Engineer: The target is DNA-deoxyinosine glycosylase, with this sequence: MEKENRRLAHPFEPVYNSESRILILGSFPSVRSREEGFFYGHPRNRFWKVTASLCRCGVPETVEQKKEMLLGNVIALWDSAAACVVEGSSDSSIREIVPNDIGRILKVASIERIFANGKTAGAIYEKFIMEKTGLPITVLPSTSPANAAYSLERLIREWQVIFERSGK

The starting design is a 70-residue minibinder: QYRFDYIEVLEFLDDLEEGSEGPKKKFVKKLIKIFEETGDVKAVMKILEENSKDFKEIYEFFIEFFNEDQ

How does it sit?

Analyst: Every structure and outcome here is a model's prediction, plausible but unconfirmed by measurement. The binder's first helix makes most of the contacts. Its Ile7 nestles against target Ser27, Phe28, Cys84 and Ile97, while its Glu11, Asp14 and Asp15 hydrogen-bond to target Ser27, Thr120 and the Ser142/Ser144 pair, respectively. From the fourth helix, Phe61 and Glu64 reach target Pro145 and Arg44. This design is our initial reference, the one each candidate must beat.

Engineer: What does F4M+F61I do?

Analyst: It is predicted to be neutral, so the reference stays. Binder Phe4 only grazes target Val86, and methionine finds no lasting partner. Ile61 gives up the contact with target Pro145, while binder Arg3 gains a salt bridge to target Glu35. Neither ring seems essential here.

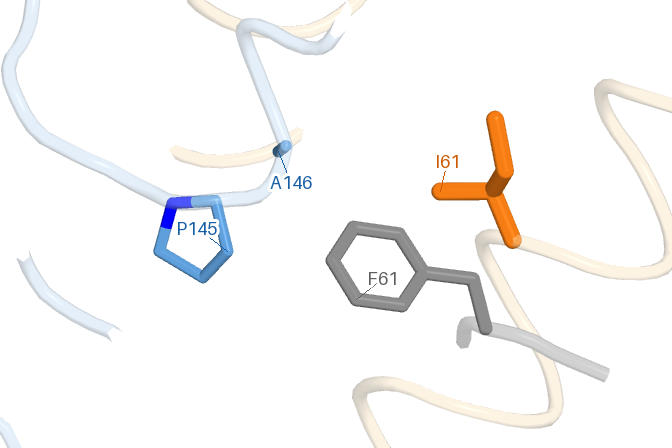
F61I beside target Pro145 and Ala146, with the old side chain gray, the new one orange and target residues blue. Here and below, any dashes link polar atoms that lie close in one sampled model; only those that persist from model to model count as bonds in the text.

Engineer: And L10N?

Analyst: That is expected to hurt badly. Binder Leu10 lies against target Thr120, and with asparagine the model cannot place the binder reliably. A small polar residue that forms helices poorly may weaken both that contact and the helix itself.

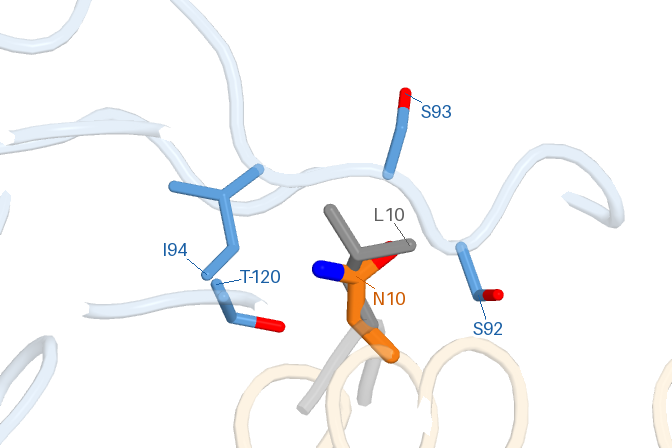
L10N with target Ser92, Ser93, Ile94 and Thr120.

Engineer: How about Y2K+R3P+D14N+F35Y?

Analyst: The set is predicted to be beneficial and becomes the reference. Binder Lys2 and Pro3 have no stable target contacts, and Asn14 keeps aspartate's contacts with target Lys119 and Thr120. The main novelty is target Glu87, which now meets binder Tyr35 and Val41 and forms a backbone hydrogen bond with Phe4. That may outweigh lost contacts at binder Ile7 and Leu10, though no single mutation can take the credit.

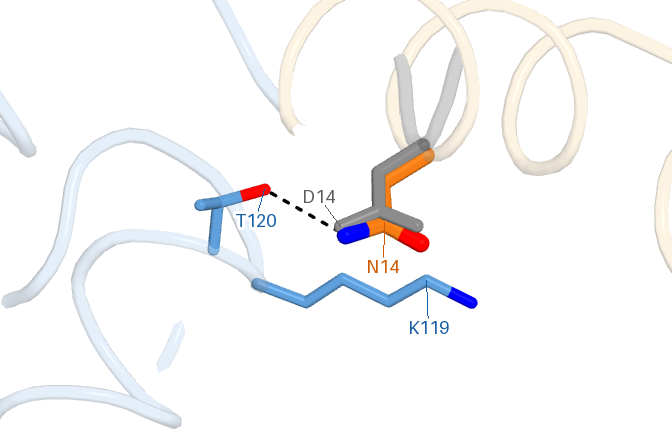
D14N with target Lys119 and Thr120.

Engineer: What happens with F4W+E18P?

Analyst: The pair is expected to hurt severely, leaving no trustworthy pose. In the reference, binder Phe4 engages target Glu87, and Glu18 rests against target Pro141, Asn147 and Tyr150. Tryptophan may be too bulky, or proline may distort the helix's end.

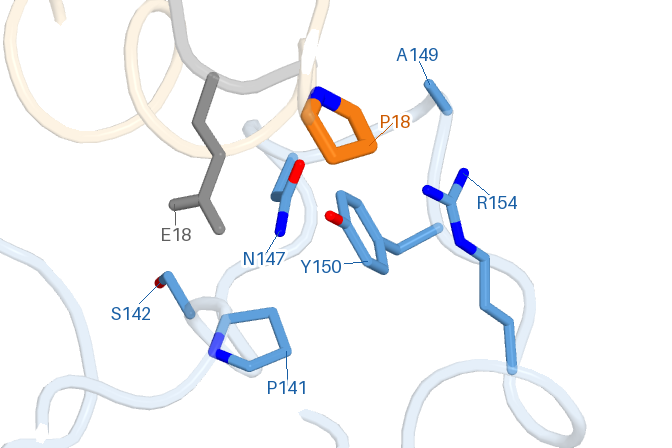
E18P laid onto the earlier design's pose, near target Pro141, Asn147 and Tyr150.

Engineer: Take I7V+F12H+V41A+E68D.

Analyst: This candidate is predicted to be deleterious. Binder Val7 keeps isoleucine's partners, and Ala41 still holds target Glu87. However, His12 only brushes target Ala146, which phenylalanine covered, and the shorter Asp68 loses the hydrogen bond to target His42. Those losses are the likelier causes.

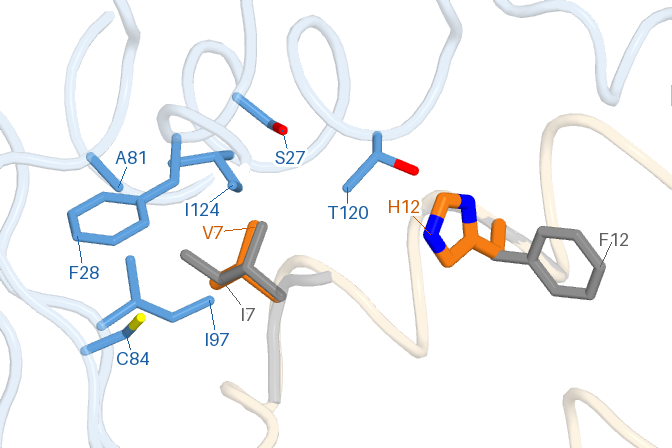
I7V and F12H with target Ser27, Phe28, Cys84 and Ile97.

Engineer: And F4Y+I7V+V41A+D69L?

Analyst: A neutral result is predicted, and the reference stands. Binder Tyr4 keeps the backbone bond to target Glu87 and adds target Val31, which Leu69 also skims. Val7 still fills its hydrophobic site, and Ala41 retains valine's contacts. Both I7V and V41A therefore look tolerable, at least in this company.

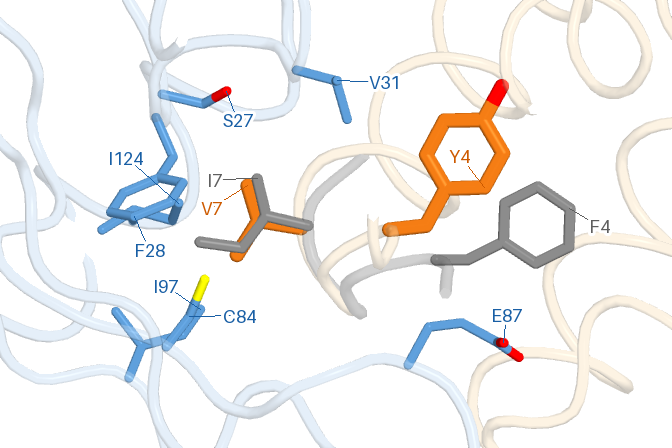
I7V and F4Y with target Phe28, Val31, Cys84, Glu87 and Ile97.

Engineer: What about I7K?

Analyst: It is predicted to be strongly deleterious, and no convincing complex emerges. Binder Ile7 sits among target Phe28, Cys84 and Ile97. Lysine would bury a charge in these nonpolar surroundings, probably at a steep cost in lost hydration.

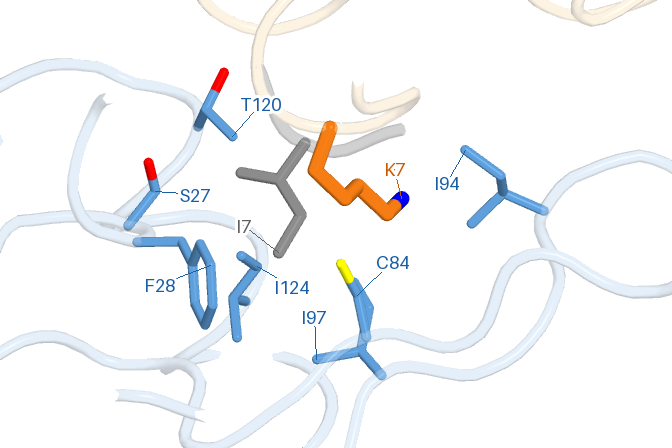
I7K with target Phe28, Cys84 and Ile97.

Engineer: How does N14Y+L16P fare?

Analyst: It is expected to hurt greatly, with the binder's placement left uncertain. Binder Asn14 hydrogen-bonds to target Thr120 beside Lys119, where tyrosine may not fit. Leu16 hardly reaches target Ala146, but proline lacks the backbone NH that a helix needs. Either could be responsible.

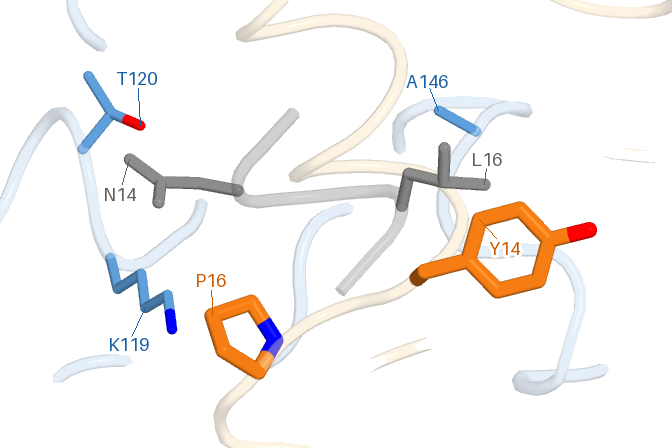
N14Y and L16P laid onto the earlier design's pose, near target Lys119, Thr120 and Ala146.

Engineer: What does E11T do?

Analyst: This mutation is expected to help, giving a new reference. Binder Thr11 preserves glutamate's hydrogen bond to target Ser27 and its contact with Thr120, and fits more snugly against Ser27. A short, uncharged side chain may let the helix settle closer: binder Asp5, Tyr6 and Ile7 gain contacts with target Phe28, Cys84 and Ser27, respectively. The gain comes despite binder Phe4 releasing target Glu87 and Asp5 losing its salt bridge to target Arg34.

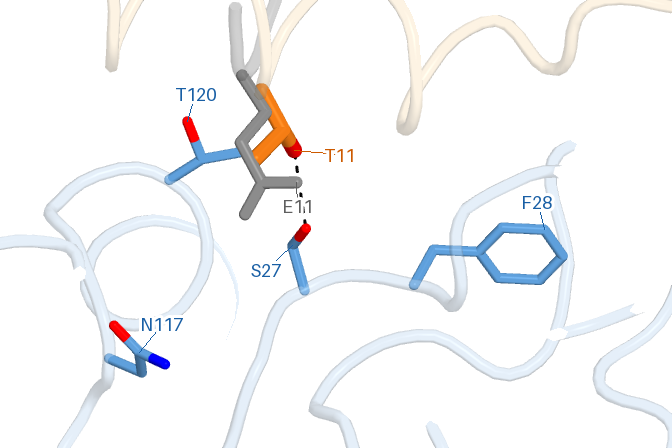
E11T with target Ser27, Phe28, Asn117 and Thr120.

Engineer: And I7M+F61Q?

Analyst: The prediction is deleterious. Binder Met7 keeps the hydrophobic partners but loses target Ser27. Gln61 trades the ring's contact with target Pro145 and Ala146 for a hydrogen bond to the Ala146 backbone. Since Val7 and Ile61 each appear in a neutral candidate, these sites may prefer branched or aromatic hydrophobic residues to flexible ones, but the two effects cannot be separated.

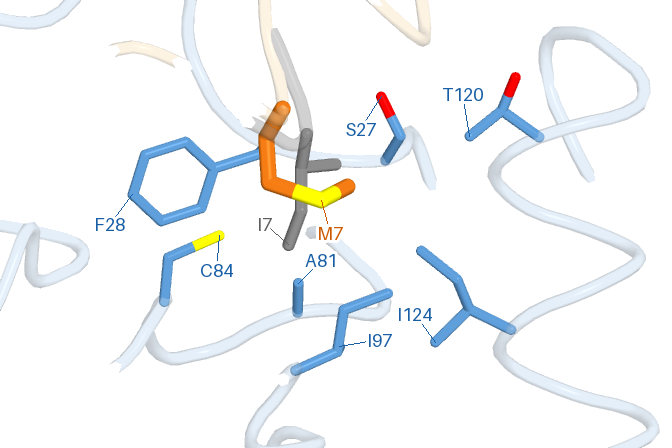
I7M with target Ser27, Phe28, Cys84 and Ile97.

Engineer: What about D5F+F12E?

Analyst: Together they are expected to hurt. Binder Phe5 leaves target Phe28 and spreads over Leu8, Arg34, Cys84 and Val86. Glu12 largely loses target Ala146, as histidine does, and binder Phe61 slips off target Pro145. A charge may suit that small nonpolar patch poorly, and the added contacts at position 5 do not rescue the candidate.

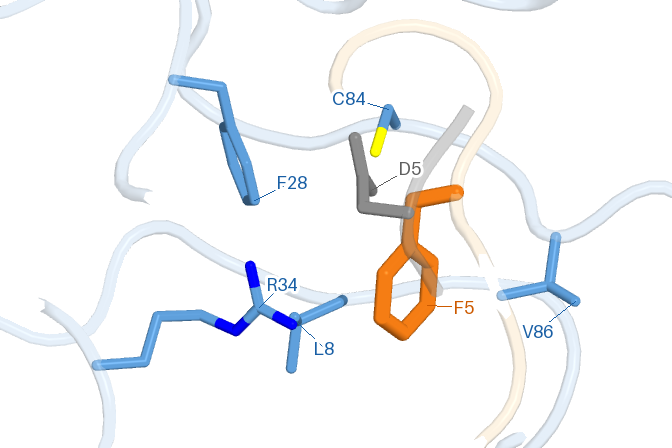
D5F with target Leu8, Phe28, Arg34, Cys84 and Val86.

Engineer: Consider E8F+E64I.

Analyst: These are predicted to be deleterious. Binder Glu8 touches target Ser30, hydrogen-bonds to the Val31 backbone and pairs with Arg34; phenylalanine does none of this. Ile64 gives up the salt bridge to target Arg44, although binder Glu68 takes it over. That makes position 8 the stronger suspect.

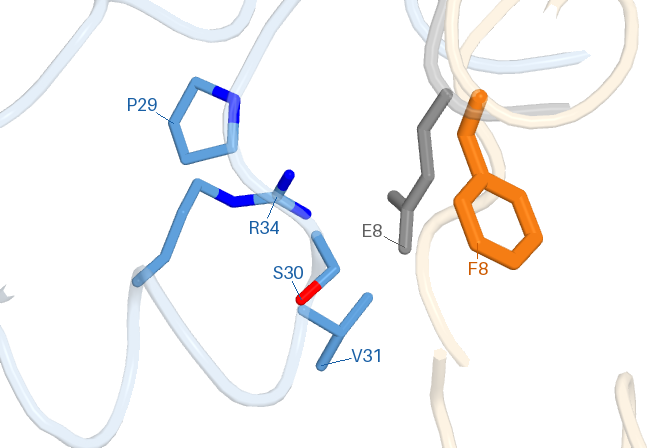
E8F with target Pro29, Ser30, Val31 and Arg34.

Engineer: How about K2E+D15N?

Analyst: This pair is expected to hurt. Binder Glu2 gains target Leu8 and a salt bridge to Arg34, where lysine makes only glancing contacts. Asn15 keeps the hydrogen bond to target Ser142 but fits less closely against it. Charged aspartate may be the better partner for serine hydroxyls, though so small a contact change leaves the cause unclear.

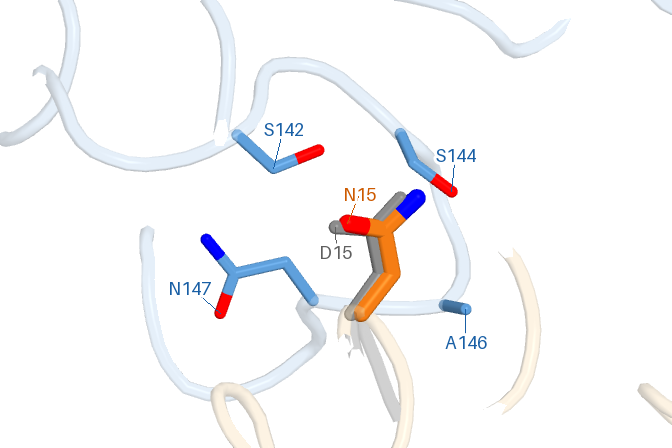
D15N with target Ser142, Ser144, Ala146 and Asn147.

Engineer: And D15P+G39S?

Analyst: A large deleterious effect is predicted, with no dependable binding pose. Proline removes binder Asp15's hydrogen bond to target Ser142 and probably kinks the helix. Binder Gly39 only skirts target Arg95, but its loop may need glycine's flexibility.

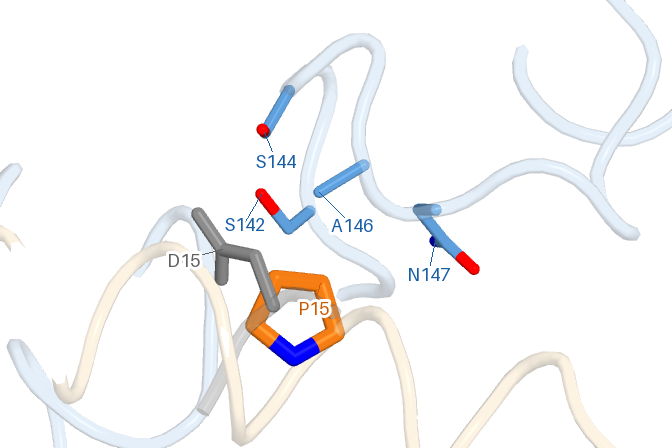
D15P with target Ser142, Ser144, Ala146 and Asn147.

Engineer: What comes of D5S+V41A?

Analyst: The candidate is predicted to be beneficial and replaces the reference. Binder Ser5 touches target Phe28 just as aspartate does. Ala41 makes a backbone hydrogen bond to target Glu87, which valine no longer reaches in the outgoing reference. Binder Phe4 and Tyr6 also pair their backbones with target Glu87 and Val85. Smaller side chains may let the chains draw together, although V41A's mixed history suggests that context matters.

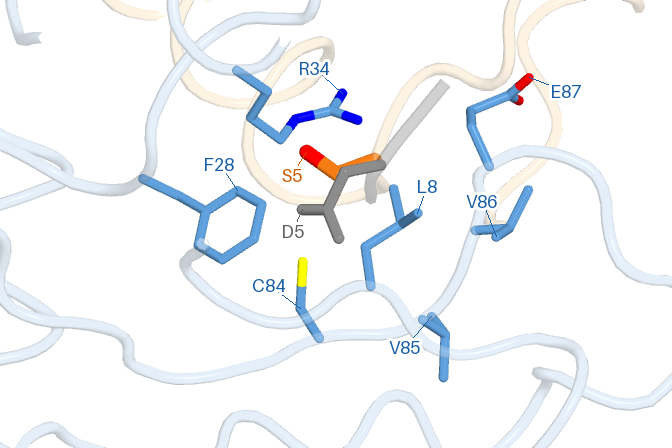
D5S with target Phe28, Arg34, Val85 and Glu87.

Engineer: And K2D+E64W?

Analyst: They are expected to help, so both are kept. Binder position 2 moves from touching target Val31 to a salt bridge with Arg34 and a backbone hydrogen bond to Glu35, despite that glutamate's like charge. Trp64 exchanges the salt bridge with target Arg44 for broad contact with His42, Arg44 and Pro145. Its flat ring plausibly covers a surface that isoleucine scarcely reaches. Glu2 also bridges to Arg34 in a poorer candidate, so that bridge is no guarantee.

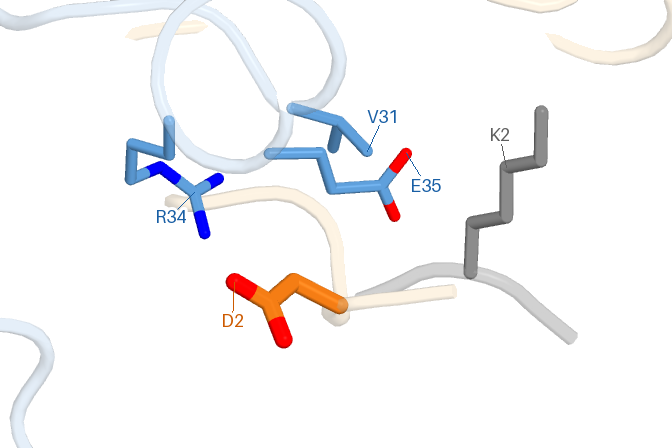
K2D with target Val31, Arg34 and Glu35, the old binder laid onto the new pose.

Engineer: Which design comes out best overall?

Analyst: That last one, predicted to be far better than the start and with a confidently modelled interface. It carries Y2D+R3P+D5S+E11T+D14N+F35Y+V41A+E64W, and its sequence is: QDPFSYIEVLTFLNDLEEGSEGPKKKFVKKLIKIYEETGDAKAVMKILEENSKDFKEIYEFFIWFFNEDQ

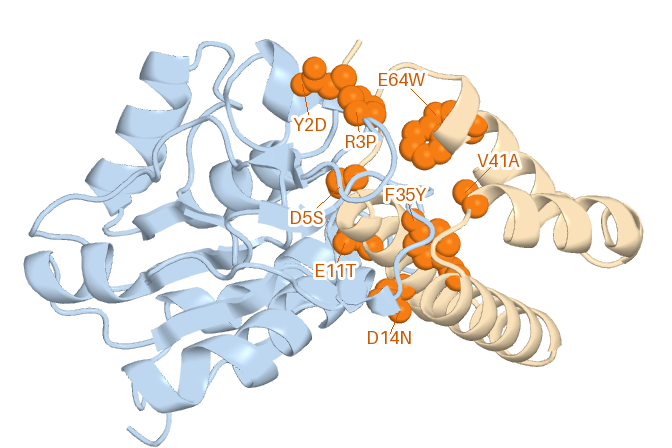
The final complex, with the target pale blue, the binder pale orange and side chains that differ from the start as orange spheres.

Engineer: So what does this target want from a binder?

Analyst: The predictions favor an unbroken first helix with a branched hydrophobic residue at position 7, against target Phe28, Cys84 and Ile97. Binder Leu10 is best kept, and Phe12 appears to suit target Ala146. Polar partners complete the helix: binder Glu8 for target Val31 and Arg34, Thr11 for Ser27, Asn14 for Thr120, and Asp15 for Ser142 and Ser144. The clearest single improvement is the short, uncharged threonine at 11.

Around that helix, with support only from combined mutations, the predictions favor small residues at binder positions 5 and 41, backbone pairing with target Val85 and Glu87, and tryptophan at 64 over target His42, Arg44 and Pro145. They argue against lysine at 7 and asparagine at 10 and, less directly, against proline in the first helix, polar residues at 12 and bulky rings at 8 or 14.